Designing a minibinder against SAP18 from Cafeteria roenbergensis

The surface that the binder covered on this histone deacetylase complex subunit consisted of a long loop near the N-terminus, an exposed strand edge with its neighbouring strands, and one face of a helix. The binder, 76 residues long, met it with three helices and a short strand. All structures and binding effects described here came from computation, with nothing measured.

Target sequence: MAAEPVDRLKVTPTLLRTFVWAGAADLTTSRYDRAPSRLPEGEVHLHVWSDATLRELAELVKAVCSSARQRAAVLHMSLAYPDRTGRFKLRAIGSPAAASAEEADSATLASVGYEAGDMLDVRVELVSGTPA

Starting binder sequence: SLREEVRKELGPGFVVPEADSKEEFLKALKEIVDKILKAIDKLLSSSKEKEEYKKALKKSAEEEKKRIEELYKRLQ

Co-folded model of the target and the binder:
């Protein structure tokens, strides 16, 4: 179903717990698979409308994270949520710096299936400038 | 369009860095409500329309305040 735009004059934005880090992609899930009661470090609090685009989410992360502001930075975004066993699952939703402007401007938190209580994982990758 | 003007006026949202207390979340909520109230007054022309939007905003803000309070009860 198509996500309806939020009327930002009628509603407040909602809290999105966000975890920002740098590291290898294969470590993403293990950061949430430590002790069952522990979440990873790097928590920041975004207050966003669900029709915020992934590009807009990236702008907010860059406002508080200097490594995310580097020119070579790619921000890999995933939703983090617990499954029925209590383990966290991560589902990739996009990498706005790696995607075309249209993808970054058209995909929204709502359109990628955000549900209340989901958290956002942002892995900052610094892409080397190595010539091909 | 009005949606484009609202997005320009309010931006994508905001971040509360390093703040981790109920008081900081409630302060941030108050600040965004004030910003939205200013946008309502600036971008809408009808007194009736403004009052309807302000009423909806107050309801939404009270709901979000309750969610924040419930979150912090659970953490204690």
């Amino acid at each position: 179903m198509a996500a309806e735009p939020v009327d930002r004059l009628k509603v407040t934005p909602t809290l999105l717990r966000t975890f920002v880090w740098a590291g290898a992609a294969d470590l993403t899930t293990s950061r949430y698979d430590r002790a069952p009661s522990r979440l990873p470090e790097g928590e920041v609090h975004l207050h966003v409308w669900s029709d915020a685009t992934l590009r807009e989410l990236a702008e907010l992360v860059k406002a508080v994270c200097s490594s995310a502001r580097q020119r070579a930075a790619v921000l890999h975004m995933s939703l983090a949520y617990p499954d029925r066993t209590g383990r966290f699952k991560l589902r990739a939703i996009g990498s706005p710096a790696a995607a075309s402007a249209e993808e970054a401007d058209s995909a929204t938190l709502a359109s990628v299936g955000y549900e209340a209580g989901d958290m956002l994982d942002v892995r900052v990758e610094l892409v080397s400038g190595t010539p091909a | 369009s009005l949606r484009e003007e609202v997005r320009k006026e309010l931006g994508p949202g905001f971040v509360v860095p390093e703040a981790d207390s109920k008081e900081e979340f409630l302060k941030a909520l108050k600040e965004i409500v004030d910003k939205i109230l200013k946008a309502i007054d600036k971008l809408l022309s009808s007194s009736k329309e403004k009052e309807e939007y302000k009423k909806a905003l107050k309801k939404s803000a009270e709901e979000e305040k309750k969610r924040i309070e419930e979150l912090y009860k659970r953490l204690q």

Each round tested one or more replacements on the incumbent, the best design up to that point.

Round 1 combined Val16→Ser, Ala19→Val and Ile32→Lys. Val16, in the binder's strand, made a backbone hydrogen bond with the target's His45 and lay against His47. Ala19, in the following loop, also hydrogen-bonded to His45, and Ile32 in helix 2 rested on the target's Pro13. The prediction was a far worse binder, with no reliable placement on the target. Serine favors strands less than valine does, and lysine brings charge to a nonpolar contact, so either could have contributed.

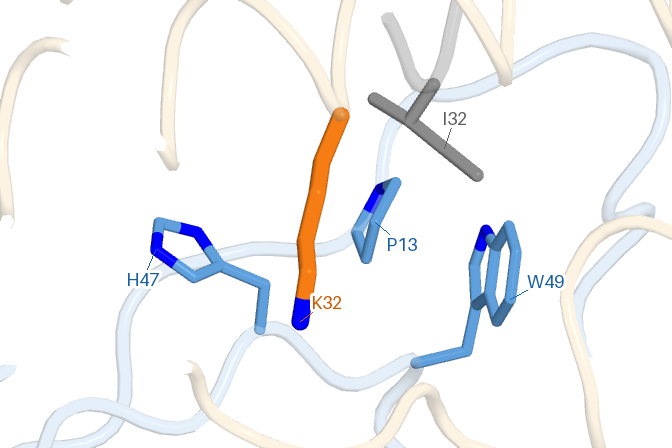
Ile32→Lys near the target's Pro13, His47 and Trp49, with the old side chain gray, the new one orange and target residues blue. Each close-up shows one of several predicted models, with close polar atoms joined by dashes; only those that persist from model to model count as bonds in the text.

Round 2 tried Val6→Thr, Val15→Leu and Ile36→Met. Val6 in helix 1 and Ile36 in helix 2 both touched the target's Leu9, while Val15 in the strand sat against the target's Leu46 and Val64. These replacements were expected to lower affinity sharply, and the complex could not be modelled with confidence. Conservative as they look, together they added polarity beside Leu9 and gave up two rigid, beta-branched side chains, which may have spoiled the fit.

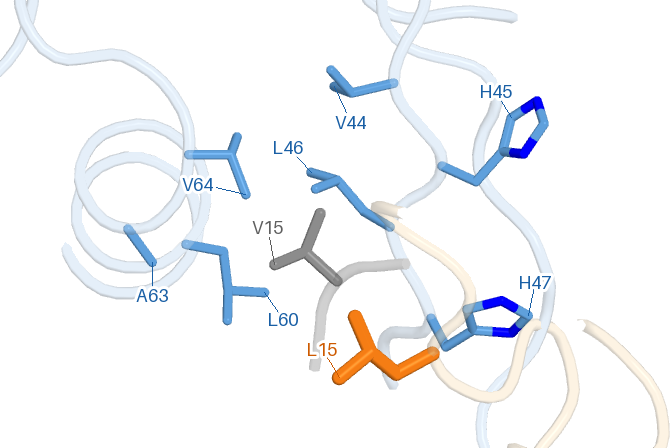
Val15→Leu beside the target's Leu46, Leu60 and Val64.

Round 3 brought Ile36→Val, Ala39→Gly and Glu64→Arg. In helix 2, Ile36 leaned on the target's Leu9 and Ala39 just grazed it, while Glu64 in helix 3 lay against the target's Thr14. With these, engagement with the target looked likely to be severely impaired. No dependable pose emerged. Thinner packing around Leu9, a helix-weakening glycine and a reversed charge were all plausible causes, and the round could not separate them.

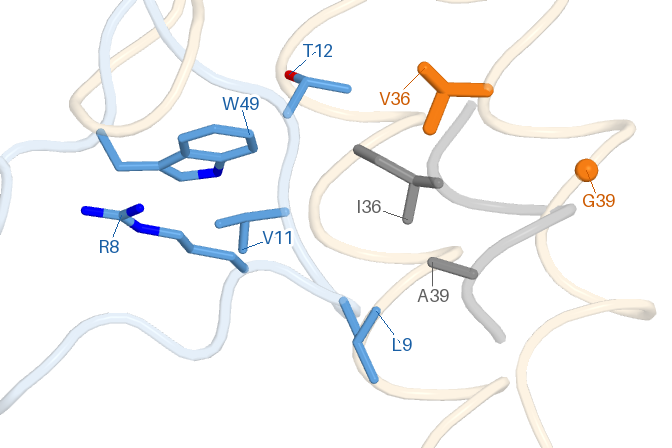
Ile36→Val and Ala39→Gly near the target's Leu9, Val11 and Thr12.

Round 4 made a single replacement, Arg3→His, in helix 1, where the arginine lay against the target's Pro5. The variant was predicted to bind much more loosely and had no convincing position on the target. Histidine is shorter and mostly uncharged, so it may have lacked the reach and charge to suit a site with the target's Asp51 nearby.

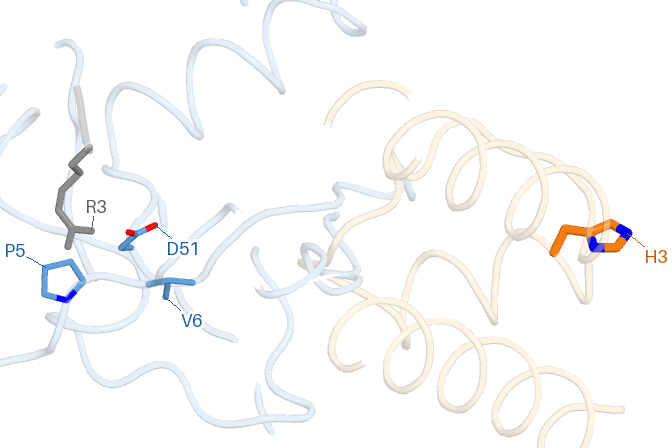
Arg3→His with the target's Pro5, Val6 and Asp51.

Round 5 tested Leu10→Phe, also in helix 1, where the leucine made contact with the target's Trp49. This gave a much worse predicted binder, whose docking was uncertain. An aromatic ring can pair well with tryptophan, but it needs room and the proper angle, and this spot perhaps suited only the smaller, more adaptable leucine.

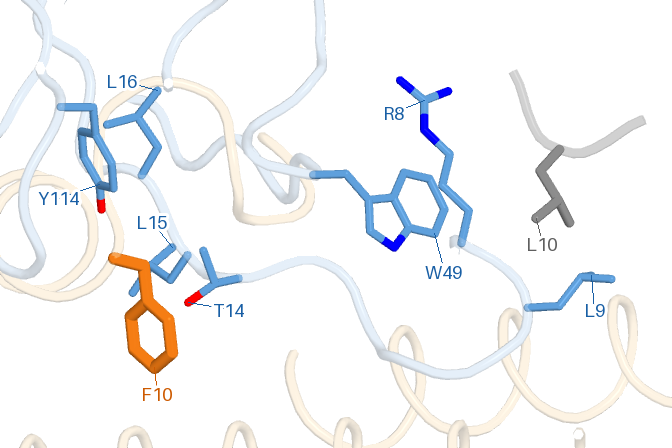
Leu10→Phe near the target's Arg8, Leu9 and Trp49.

Round 6 changed only Glu64→His, at the helix 3 position that touched the target's Thr14. The replacement was expected to cut affinity heavily, and no trustworthy complex was obtained. Since the arginine variant had also fared badly, though with other replacements present, I inferred that this position favored a flexible carboxylate able to accept hydrogen bonds from the target's strand.

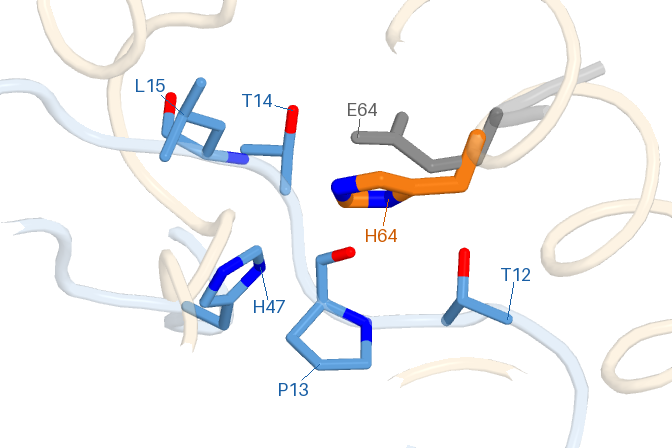
Glu64→His beside the target's Thr14 and Leu15.

Round 7 was Phe25→Gln in helix 2, whose ring rested on the target's Leu15 and His45. With glutamine there, engagement was predicted to be badly weakened, leaving the binding arrangement unresolved. A flexible polar amide probably could not stand in for a broad nonpolar ring covering the target's strands.

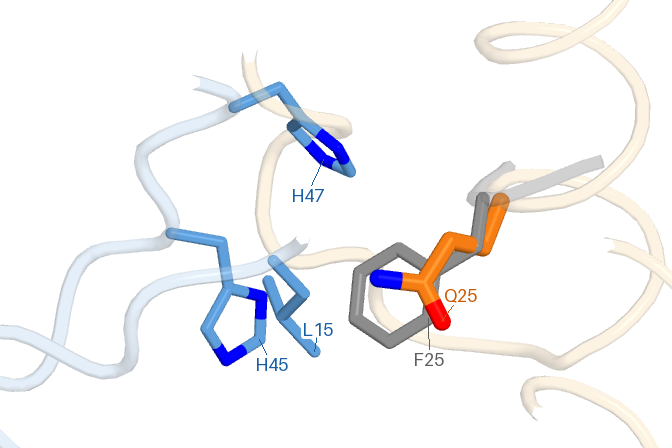
Phe25→Gln with the target's Leu15, His45 and His47.

Round 8 was Leu57→Ile in helix 3, where the leucine only brushed the target's loop from Leu9 to Thr12. The variant was predicted to bind more tightly, and it became the incumbent. Ile57 now pressed against the target's Lys10, Val11 and Thr12. Elsewhere, the binder's Leu71 gained a contact with the target's Arg17, and the binder's Leu29 lost its contact with Thr12. Isoleucine carries its branch closer to the backbone, which apparently matched the shape of the loop better without any added volume.

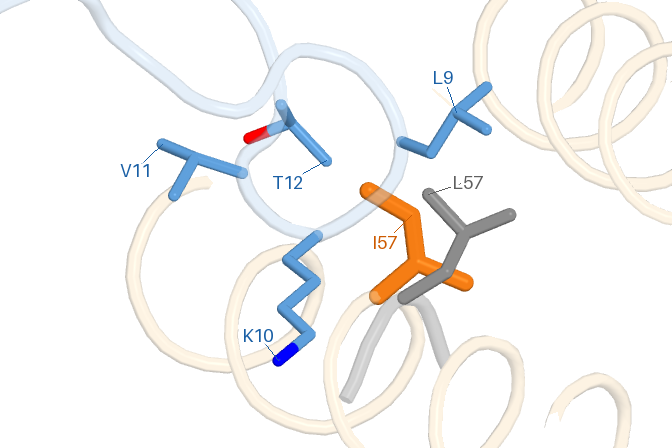
Leu57→Ile against the target's Lys10, Val11 and Thr12.

Round 9, now on the Ile57 design, combined Val6→Lys, Pro12→Tyr and Ile32→Val. Val6 touched the target's Leu9, Pro12 in the loop before the binder's strand sat on the target's helix at Glu56 and Leu60, and Ile32 covered the target's Pro13 and His47. The computed result was a far worse binder, with no credible pose. Charge beside Leu9, a bulky ring in place of a rigid proline, or reduced cover over Pro13 could each have been responsible.

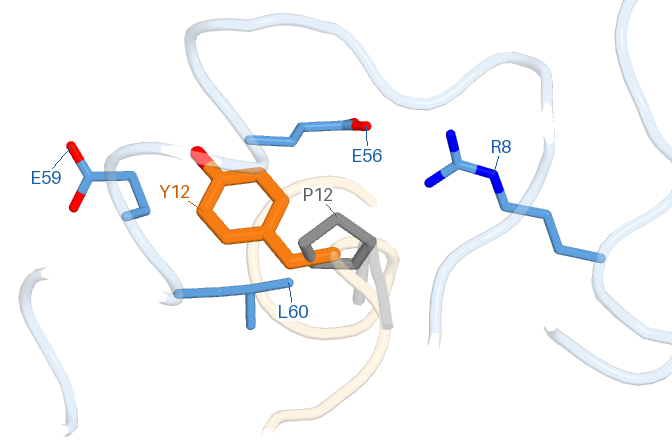
Pro12→Tyr near the target's Glu56, Glu59 and Leu60.

Round 10 tested Tyr53→Arg alone. This helix 3 tyrosine hydrogen-bonded to the target's Asp7 and lay across Leu9 and Lys10. The replacement was expected to reduce affinity greatly, and the binder could not be placed reliably. Arginine could in principle pair with Asp7, but it probably made a poor substitute for the ring's packing surface and would have put positive charge near Lys10.

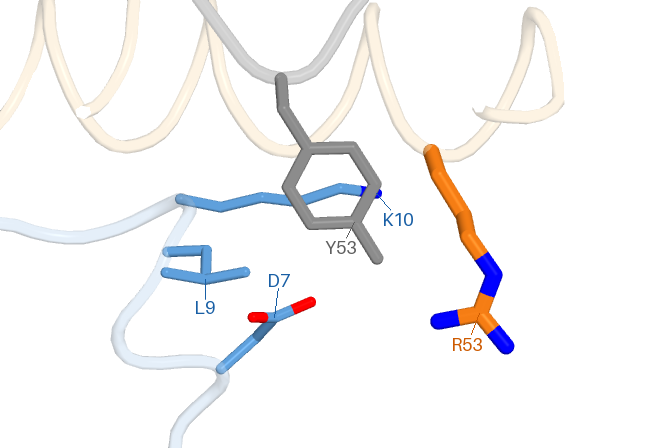
Tyr53→Arg beside the target's Asp7, Leu9 and Lys10.

Round 11 brought Pro12→Gln, Ser60→Tyr and Glu64→Ala. Pro12 rested on the target's Glu56 and Leu60. In helix 3, Ser60 touched the target's Val11 and hydrogen-bonded to both the backbone and side chain of Thr12, while Glu64 lay on Thr14 and, in this incumbent, hydrogen-bonded to the backbone of Leu15. Engagement looked likely to be strongly impaired, and the modelled complex was unreliable. Tyrosine was probably too large for the serine's close quarters, and alanine has no side-chain acceptor, though the lost proline may also have mattered.

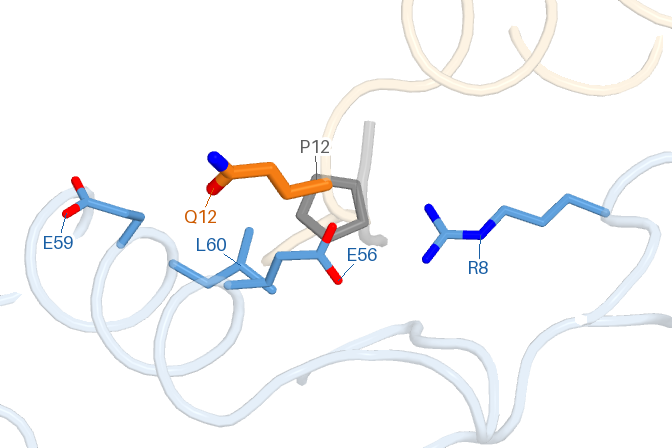
Pro12→Gln near the target's Arg8, Glu56 and Leu60.

Round 12 stayed within helix 3 with Tyr53→Thr, Ile57→Phe and Leu71→Thr. Tyr53 engaged the target's Asp7, Leu9 and Lys10, Ile57 lay along Lys10 to Thr12, and Leu71 touched the target's Arg17. The variant was predicted to bind far more loosely, with no well-defined pose. Threonine likely fell short of the tyrosine's partners, phenylalanine may have crowded the loop, and two new threonines could have weakened the helix itself.

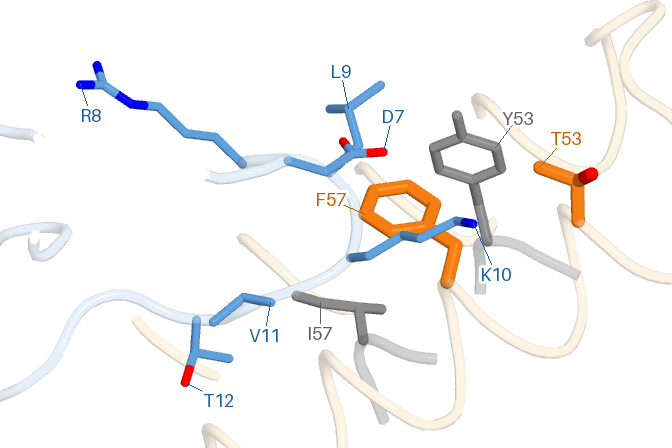
Tyr53→Thr and Ile57→Phe along the target's loop from Asp7 to Thr12.

Round 13 tried Val6→Phe, Ala28→Ser and Tyr53→Phe. Val6 and Tyr53 both contacted the target's Leu9, with Tyr53 also touching Lys10 and hydrogen-bonding to Asp7. Ala28 in helix 2 only skimmed the target's His47. The prediction was a much poorer binder that could not be docked confidently. Phenylalanine at 53 kept the ring but dropped the hydroxyl, so the results at that position were consistent with a need for both. Extra bulk at position 6 was an equally possible cause here.

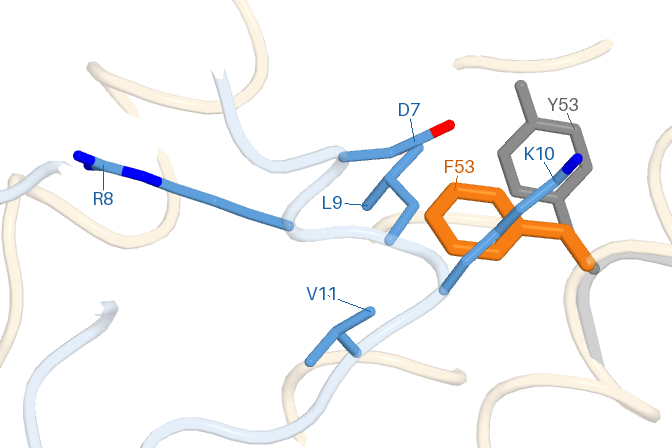
Tyr53→Phe with the target's Asp7, Leu9 and Lys10.

Round 14 combined Arg7→Met, Ala56→Met and Ser60→Ala. Arg7 in helix 1 made only glancing contact with the target's Arg8 and Glu56. In helix 3, Ala56 sat against the target's Lys10, and Ser60 touched Val11 and hydrogen-bonded to Thr12. These replacements were expected to lower affinity steeply, and no secure pose was found. Like tyrosine before it, alanine could not supply a short hydroxyl close to Thr12, but crowding at position 56 or the lost charge at 7 might also have explained the drop.

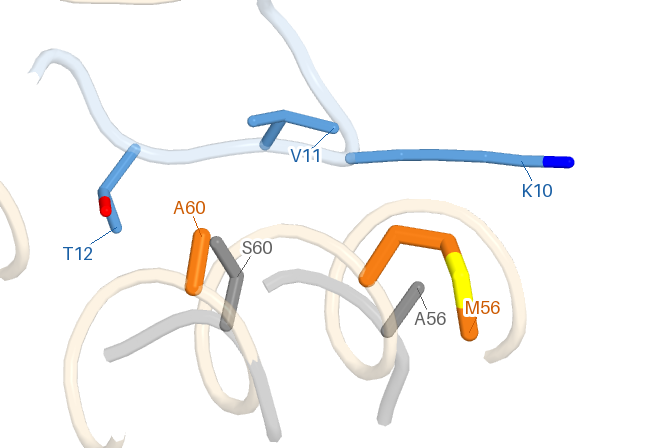
Ala56→Met and Ser60→Ala beside the target's Lys10, Val11 and Thr12.

Round 15 was Phe14→Thr in the binder's strand. The phenylalanine lay against the target's Pro13 and Trp49 and paired through its backbone with His47. With threonine there, engagement was predicted to be impaired, though less drastically than in the earlier losses, and the incumbent stayed. The new residue's backbone paired with the target's His45 instead. The binder's Val15 picked up the target's Val44, and the binder's Glu64 gained a hydrogen bond to the target's Thr14. The strand appeared to have slid along its partner, suggesting that the ring had held it in register.

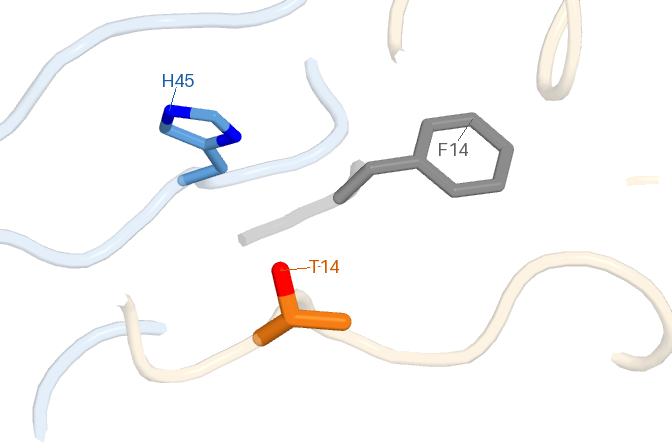
Phe14→Thr with the target's His45.

Round 16 tried Pro17→Val, Ala19→Ile and Ala61→Phe. In this incumbent, Pro17 and Ala19, in the loop after the binder's strand, had only marginal contact with the target's His45, as did Ala61 in helix 3 with the target's Thr12. The variant was predicted to bind more tightly and took over as incumbent. Ile19 now packed against His45, whereas Val17 just brushed the target's Val44 and Val64, and Phe61 still hardly reached Thr12. Better cover of His45 was the most visible gain, but the credit could not be assigned to any one replacement. Valine at 19 had been part of the losing round 1 variant, so enlarging that residue was no guarantee by itself.

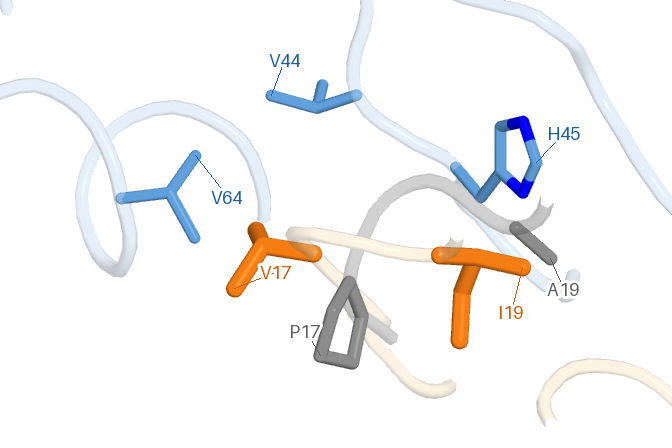
Pro17→Val and Ala19→Ile near the target's Val44, His45 and Val64.

That design was the best overall, carrying Pro17→Val, Ala19→Ile, Leu57→Ile and Ala61→Phe. It was predicted to be a far better binder than the start, with a confidently modelled interface. In it, the binder's Arg3 formed a salt bridge with the target's Asp51, and the binder's Arg7 formed one with the target's Glu56 while sitting near the like-charged Arg8.

Final binder sequence: SLREEVRKELGPGFVVVEIDSKEEFLKALKEIVDKILKAIDKLLSSSKEKEEYKKAIKKSFEEEKKRIEELYKRLQ

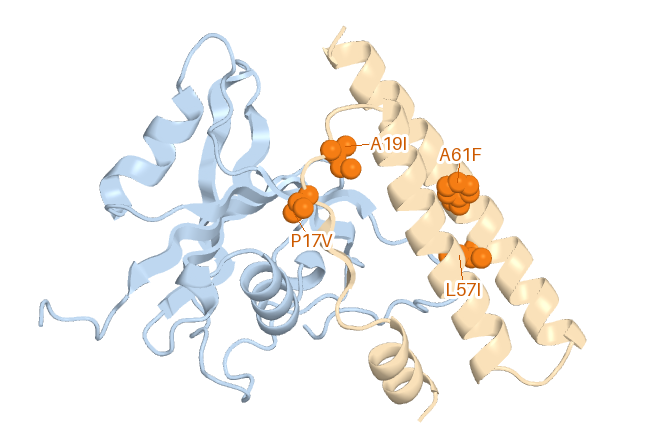
The whole final complex, with the target pale blue, the binder pale orange and the side chains that differ from the start as orange spheres.

Taken together, the predictions favored a binder strand paired with the target's His45 and His47, with an aromatic anchor at binder position 14 and valines at 15 and 16. They favored nonpolar cover from the binder's Ile19, Phe25 and Ile32 over those histidines and Pro13, and aliphatic side chains at binder positions 6, 36, 40 and 44 around the target's Leu9. Along the target's stretch from Asp7 to Leu15, the preferred binder residues were Tyr53 for its ring and hydroxyl, Ile57 for shape, Ser60 as a small hydrogen-bonding partner and Glu64 as an acceptor.

The clearest things to avoid, each tested alone, were histidine at binder position 3 or 64, phenylalanine at 10, threonine at 14, glutamine at 25 and arginine at 53. Preferences drawn from combined replacements were less certain. Both predicted gains came from placing nonpolar side chains at positions that had scarcely touched the target, while leaving the established contact residues in place.